# Antibody Fv variants against Phage associated protein

Target, Phage associated protein: MRSIWDSPDGWFENGNLEITIRPRKSKRSVEQNRRLWFLYREISEKVFIDGRRFSQDVWHEFLKRKFIGCIEMPNGQLMGISTTKLSVREMSEYQEKIISWASMEHGVLWD

Starting Fv, numbered sequentially along each chain: VH: EVQLVQSGAEVKKPGESLKISCKGSGYDFVVYTVGWVRQMPGKGLEWMGYIFVFFGIIRYSEKFKVQVTISADKSISTAYLQWSSLKASDTAMYYCARGGGMVLFRSPLDVWGQGTLVTVSS VL: DIVMTQTPLSLSVTPGQPASISCRSSQSLLDSNGYTYLHWYLQKPGQSPQLLIYEASNRFSGVPDRFSGSGSGTDFTLKISRVEAEDVGVYYCMQTLQTPHTFGQGTKVEIK

The predicted pose of the binder on its target:
């Protein structure tokens, strides 16, 4: 049972040993998540709406709802679908939409 | 299916107030714009303004800025166009239309309501 | 305000023949990133306007390929390669580069 596999440490309990197996996140999905929050930060710093800037968290919720979608909660409220549940391909597609939109609408240059 | 459904035709007298509605369905209403477009009888299209609910932004054409109020109620996915005191010159067809489908403020109006005919006569 | 000028204001076309509508803006509609914010709409008799062409040259979903848009900067053209009876109505260009967004005066297309 393992939670991290780059230097995998299984610990094992036999008698007083316990083995726990956890799926580890891919290096690619971790890198994608870091890139996503970099994009949000750049937008939060460079994009002005009526002379105001908005936080990364505001842009996170807006862009999730716009480009991924929402779920309806039992109480009828809408919330954005979690980005942690996106596949590697879905996350890549989402980031491409953000990059394209930010370039077109706000002239954000990406390094 | 993405739709905008407007309130029905209105016949009013000068000086009366009026609030017409535009209900969006089939999409996440608050992350798009709703624009309002006037068409006077036999005339072309005039952009009046829009509302972007998520950011709390309302922009008006200067011609209409003091003539009408644009608002929305996000809990029922509905935008409004409102007059406090109608004039005979307000007689027109009023369309709502969705923007923000491609970019934010520079998007074309891609989905249109059916229109609300407002007739103001004494 | 950006003024949008359409020519002609009225056009009478034999069915199956091409039609061409011009739109000129009072200033460039090209942004710093190379995008052009000029759109074309058709309003058929008794109907709401419908989007035909966005960003000068892209056909909107469901629009027949006989419609095409071209141009850049200040000069734009909508072409209909073979006019059909269902194409009658008033065509509008619209700019969305800056507020207030503005429409051209409209071009009425009729079948003769």
């Amino acid at each position: 049972m393992r939670s991290i596999w780059d230097s995998p440490d299984g610990w094992f309990e036999n008698g007083n040993l316990e083995i726990t197996i956890r799926p580890r996140k891919s290096k690619r999905s971790v890198e994608q998540n870091r890139r996503l929050w970099f994009l949000y930060r750049e937008i939060s710093e460079k994009v002005f709406i009526d002379g105001r800037r908005f936080s990364q968290d505001v842009w996170h919720e807006f862009l999730k709802r716009k480009f991924i979608g929402c779920i309806e909660m039992p109480n009828g409220q809408l919330m954005g679908i979690s980005t942690t549940k996106l596949s590697v391909r879905e996350m890549s597609e989402y980031q491409e939409k953000i990059i394209s939109w930010a370039s077109m609408e706000h002239g954000v240059l990406w390094d | 299916e993405v739709q905008l459904v407007q309130s029905g035709a209105e016949v009013k007298k000068p000086g009366e107030s009026l609030k017409i509605s535009c209900k969006g369905s089939g999409y996440d209403f608050v992350v798009y714009t709703v624009g309002w477009v006037r068409q006077m009888p036999g005339k072309g299209l005039e952009w009046m303004g829009y509302i972007f609910v998520f950011f709390g932004i309302i922009r008006y054409s200067e011609k209409f800025k003091v003539q009408v109020t644009i608002s929305a109620d996000k809990s029922i996915s509905t935008a409004y166009l409102q007059w406090s005191s109608l004039k005979a010159s307000d007689t027109a067809m009023y369309y709502c239309a969705r923007g923000g489908g491609m970019v934010l403020f520079r998007s074309p109006l891609d989905v249109w309501g059916q229109g609300t005919l407002v007739t103001v006569s004494s | 305000d950006i003024v949008m000028t359409q020519t002609p204001l009225s056009l009478s076309v034999t069915p199956g023949q091409p039609a061409s509508i011009s739109c000129r803006s009072s200033q460039s509609l090209l942004d710093s990133n190379g995008y052009t914010y000029l759109h074309w709409y058709l309003q058929k008799p008794g109907q709401s306007p419908q989007l035909l062409i966005y960003e000068a040259s892209n056909r909107f979903s469901g629009v027949p390929d006989r419609f095409s848009g071209s141009g850049s900067g200040t000069d734009f053209t909508l072409k209909i390669s073979r006019v059909e009876a269902e194409d009658v109505g008033v065509y509008y260009c619209m700019q969305t580069l800056q507020t207030p967004h503005t429409f051209g005066q409209g071009t009425k297309v009729e079948i003769k």

All structures and binding outcomes here are computed predictions, not measurements.

## The CDR-H3 loop and its neighbours

Mutant 1 has leucine in place of heavy-chain Phe105 and lysine in place of light-chain Tyr35. The modelled interface improves greatly over the start. The leucine keeps contact with target Ile49 and adds Asp50, but loses a backbone hydrogen bond to Glu105. The lysine trades packing against target Met104 for a salt bridge with Glu105. Heavy-chain Met102 also engages target Trp101 and Glu105, while its loop neighbours shed some contacts. Charge pairing plausibly helps, though neither mutation can be credited alone. Both are carried forward.

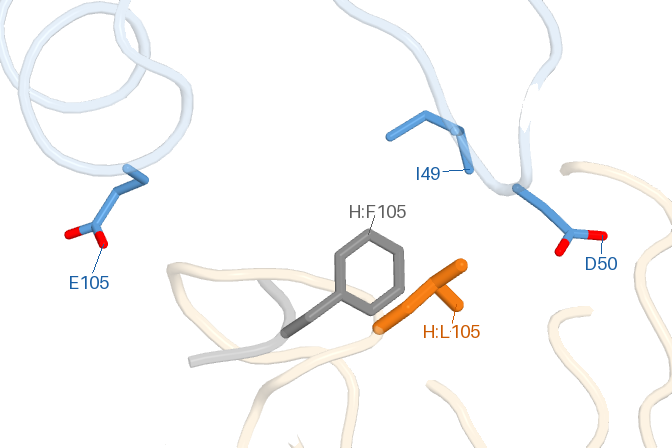
Leucine (new side chain, orange) in place of heavy-chain Phe105 (old side chain, gray), with target Ile49, Asp50 and Glu105 in blue. The close-ups each come from a single predicted structure, whose polar contacts are dashed; the text follows the consensus of the predictions, so the two can differ.

Mutant 2 puts isoleucine in place of heavy-chain Phe55 and valine in place of heavy-chain Leu105. The modelled interface deteriorates sharply, and no reliable pose emerges. The phenylalanine, in CDR-H2, had covered target Ile49, Phe54, Trp59 and Phe62. Smaller, beta-branched side chains may fill this hydrophobic region poorly.

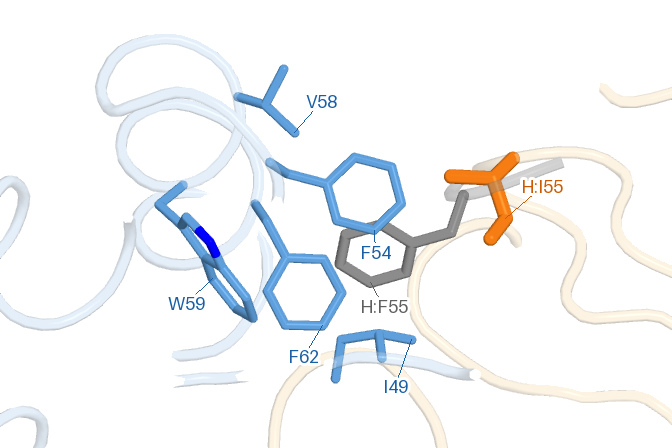
Isoleucine in place of heavy-chain Phe55, overlaid on the earlier pose with target Ile49, Phe54, Val58, Trp59 and Phe62.

With valine in place of heavy-chain Gly101, mutant 3 shows a large deterioration of the modelled interface. The glycine only grazes target Lys66, and valine finds no lasting contact. Heavy-chain Val31 loses its backbone hydrogen bond to target Lys66, and light-chain Lys35 its packing against target Glu105. The loop may need glycine's small size or backbone freedom.

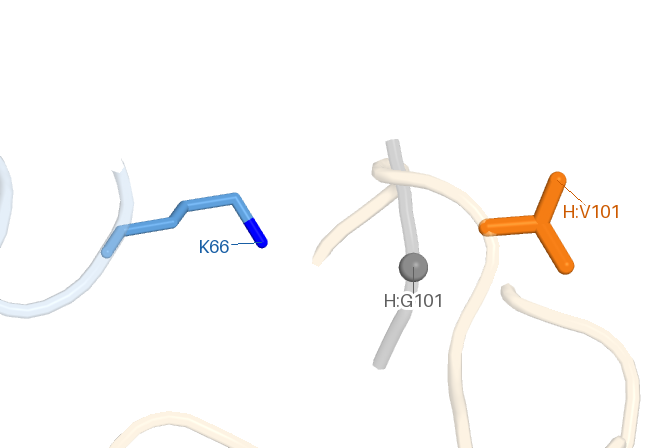
Valine in place of heavy-chain Gly101, beside target Lys66.

## Around target Phe62 and Ile49

Mutant 4 carries leucine in place of heavy-chain Phe52, and the modelled interface deteriorates. The ring had rested against target Phe62, whereas leucine makes no consistent contact, perhaps lacking the reach. CDR-H3 gains backbone hydrogen bonds to target Lys66 and Glu105, but heavy-chain Met102 lets go of target Trp101 and Glu105.

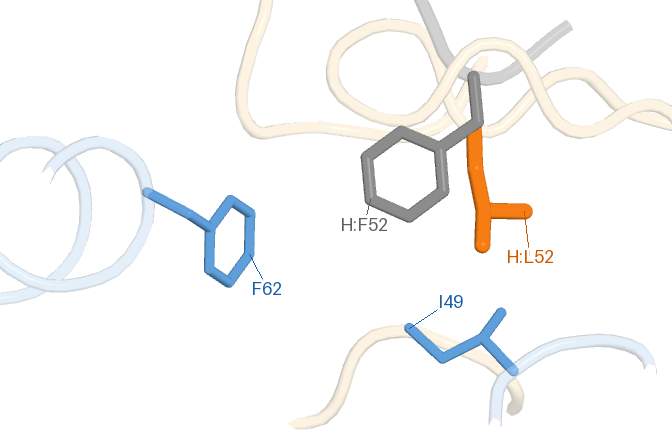
Leucine in place of heavy-chain Phe52, with target Ile49 and Phe62.

Mutant 5 combines alanine in place of heavy-chain Phe54 with lysine in place of heavy-chain Leu105. The modelled interface deteriorates severely, leaving the pose uncertain. Alanine removes a ring that lay against the target's helical Val58, Glu61 and Phe62, and lysine puts a charge where leucine touched target Ile49 and Asp50. Either could be responsible. Mutant 1 remains the best design so far.

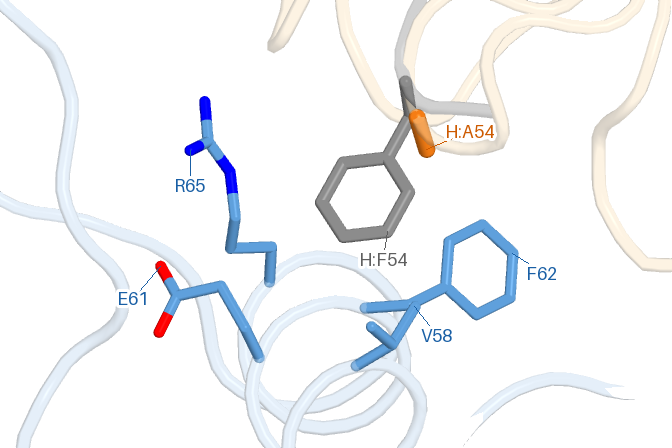
Alanine in place of heavy-chain Phe54, with target Val58, Glu61, Phe62 and Arg65.

Mutant 6 has isoleucine in place of heavy-chain Val31 and leucine in place of heavy-chain Ile57. Here the modelled interface improves. The new CDR-H1 isoleucine still lies against target Phe62, Arg65 and Lys66, though without the backbone hydrogen bond. The leucine exchanges contact with target Asp50 for Ile49, Arg52 and Phe54, possibly a better fit for a nonpolar side chain. Heavy-chain Tyr50 now hydrogen-bonds to target Asp50, and heavy-chain Phe52 reaches target Ile49. Both mutations are kept, their separate effects unknown.

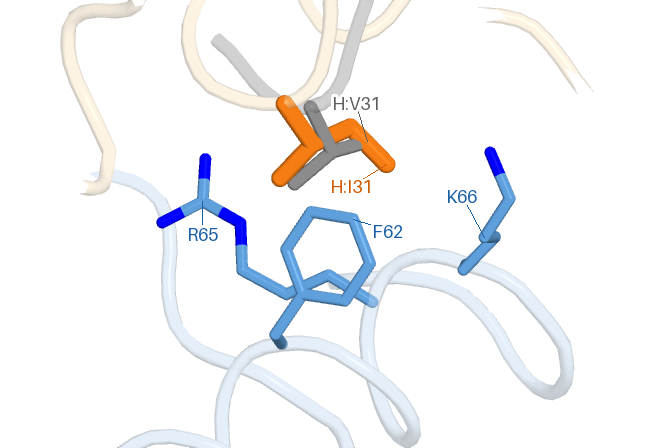
Isoleucine in place of heavy-chain Val31, with target Phe62, Arg65 and Lys66.

Tryptophan in place of heavy-chain Phe54 and threonine in place of heavy-chain Leu104 give mutant 7. Its modelled interface deteriorates greatly, with no dependable placement of the Fv. Tryptophan may be too bulky against the target helix, or the small polar threonine may poorly replace leucine against target Ile49 and Phe62.

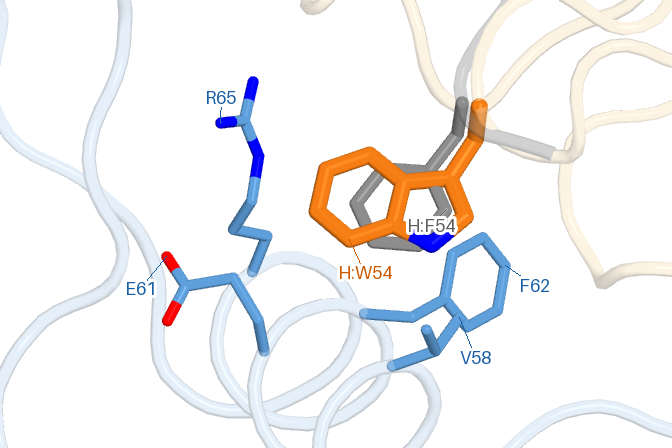
Tryptophan in place of heavy-chain Phe54, with target Val58, Glu61, Phe62 and Arg65.

In mutant 8, with leucine in place of heavy-chain Phe52 and tyrosine in place of heavy-chain Val103, the modelled interface deteriorates. Tyrosine touches target Glu105 as valine did. Leucine loses the ring's contacts with target Ile49 and Phe62, echoing mutant 4. Heavy-chain Tyr50 also loses its hydrogen bond, and heavy-chain Leu57 slips from target Arg52 and Phe54 toward Asp50.

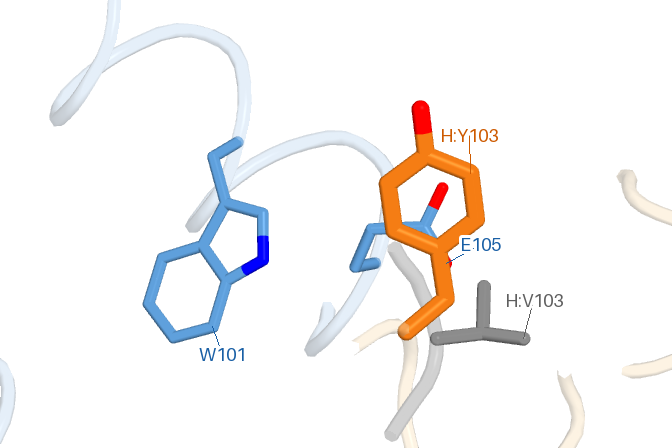
Tyrosine in place of heavy-chain Val103, with target Trp101 and Glu105.

Mutant 9 takes tyrosine in place of heavy-chain Phe52 and leucine in place of heavy-chain Phe55. A steep deterioration of the modelled interface follows, and the pose is unresolved. Both original rings contacted target Ile49 and Phe62, so burying a hydroxyl or losing aromatic surface there may be costly.

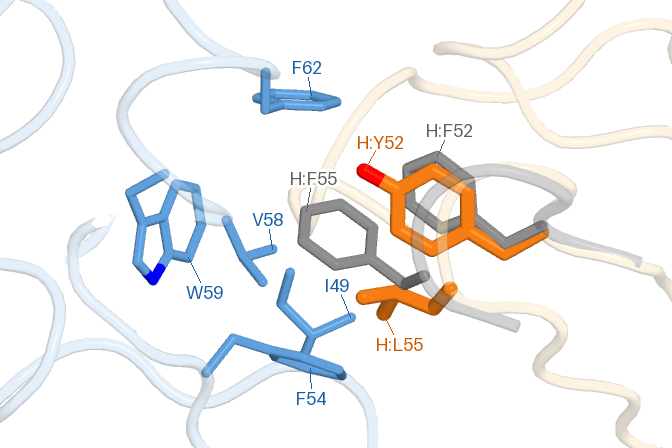
Tyrosine and leucine in place of heavy-chain Phe52 and Phe55, overlaid on the earlier pose with target Ile49, Phe54, Val58, Trp59 and Phe62.

## The hydrophobic patch and its charged rim

Mutant 10 has glutamate in place of heavy-chain Met102 and lysine in place of light-chain Asn58. The modelled interface is essentially unchanged. Glutamate keeps the backbone hydrogen bond to target Trp101, adds one to His106 and forms a salt bridge with Lys66. However, it loses packing against target Trp101 and sits near the like-charged Glu105, which may cancel those gains. Neither residue at light-chain position 58 holds a target contact. Mutant 6 stays the best design so far.

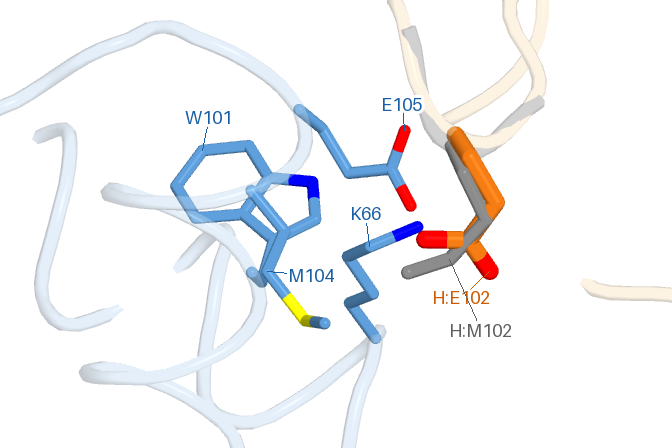
Glutamate in place of heavy-chain Met102, with target Lys66, Trp101, Met104 and Glu105.

Mutant 11 brings leucine in place of heavy-chain Phe54 and asparagine in place of heavy-chain Phe55. The modelled interface deteriorates heavily, without a trustworthy pose. Both rings had bordered target Val58 and Phe62, and polar asparagine seems especially ill suited to that greasy surface, though it is not tested alone.

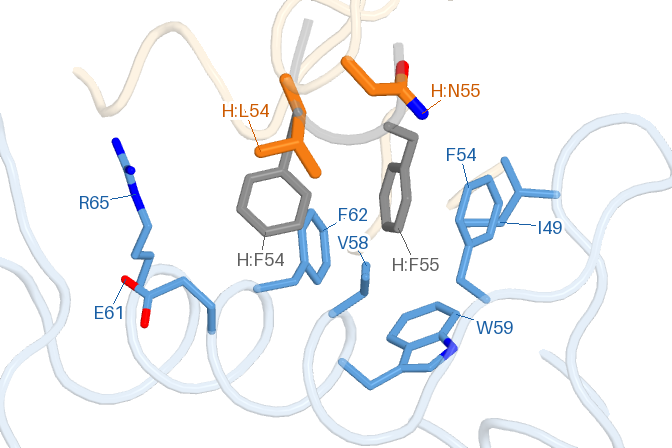
Leucine and asparagine in place of heavy-chain Phe54 and Phe55, overlaid on the earlier pose with target residues including Val58, Trp59 and Phe62.

Lysine in place of heavy-chain Leu57 and alanine in place of light-chain Lys35 make mutant 12, whose modelled interface deteriorates drastically. No convincing pose is found. The leucine had contacted target Ile49, Arg52 and Phe54, where lysine could meet both nonpolar surface and a repelling charge. Light-chain Lys35 only brushes target Met104 in the best design so far, but its removal may also matter.

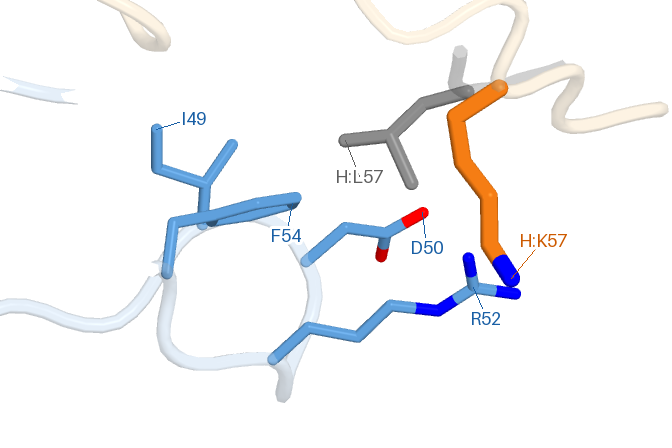
Lysine in place of heavy-chain Leu57, overlaid on the earlier pose with target Ile49, Asp50, Arg52 and Phe54.

Mutant 13 has methionine in place of heavy-chain Phe54 and histidine in place of heavy-chain Val103. The modelled interface holds about level. Flexible methionine retains target Glu61 and Phe62, exchanging Val58 for Arg65. Histidine keeps valine's contact with target Glu105 and adds a hydrogen bond. The mutations may be neutral or offsetting, and neither is kept.

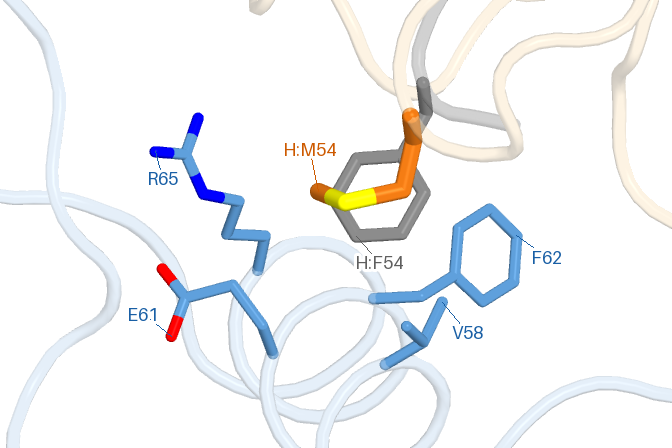
Methionine in place of heavy-chain Phe54, with target Val58, Glu61, Phe62 and Arg65.

Mutant 14 has serine in place of heavy-chain Val103, and the modelled interface improves. A hydrogen bond replaces valine's packing against target Glu105, and light-chain Thr99 gains one to target Asp50. A small hydroxyl probably suits the carboxylate better than a hydrocarbon does. The serine is kept.

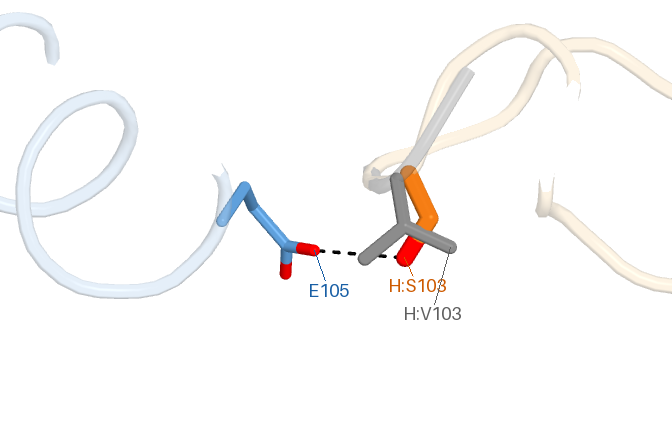
Serine in place of heavy-chain Val103, beside target Glu105.

## The whole interface

Mutant 14 is the best design overall, with a modelled interface greatly improved over the start. It carries heavy-chain Ile31, Leu57, Ser103 and Leu105, and light-chain Lys35.

Final sequence: VH: EVQLVQSGAEVKKPGESLKISCKGSGYDFVIYTVGWVRQMPGKGLEWMGYIFVFFGLIRYSEKFKVQVTISADKSISTAYLQWSSLKASDTAMYYCARGGGMSLLRSPLDVWGQGTLVTVSS VL: DIVMTQTPLSLSVTPGQPASISCRSSQSLLDSNGKTYLHWYLQKPGQSPQLLIYEASNRFSGVPDRFSGSGSGTDFTLKISRVEAEDVGVYYCMQTLQTPHTFGQGTKVEIK

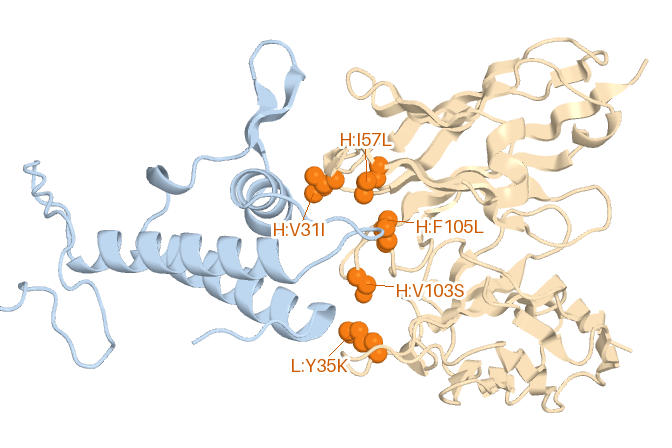
The final complex, with the target pale blue, the binder pale orange and side chains that differ from the start as orange spheres.

The predictions favor hydrophobic cover over target Ile49, Phe54, Val58, Trp59 and Phe62. Phenylalanines at heavy-chain positions 52, 54 and 55 supply it, along with leucines at 57, 104 and 105. Of these, only position 52 is tested alone, and methionine at 54 appears tolerated in one pairing.

Around that patch, they favor complementary polar partners: heavy-chain Ser103 and light-chain Lys35 for target Glu105, heavy-chain Tyr50 and Arg59 for target Asp50, and heavy-chain Asp28 for target Arg65. The last three are never mutated, so their case rests on modelled contacts alone.

The predictions argue for keeping glycine at heavy-chain position 101 and against leucine at 52. They also disfavor paired mutations that shrink the central hydrophobic side chains or put polar or charged groups among them.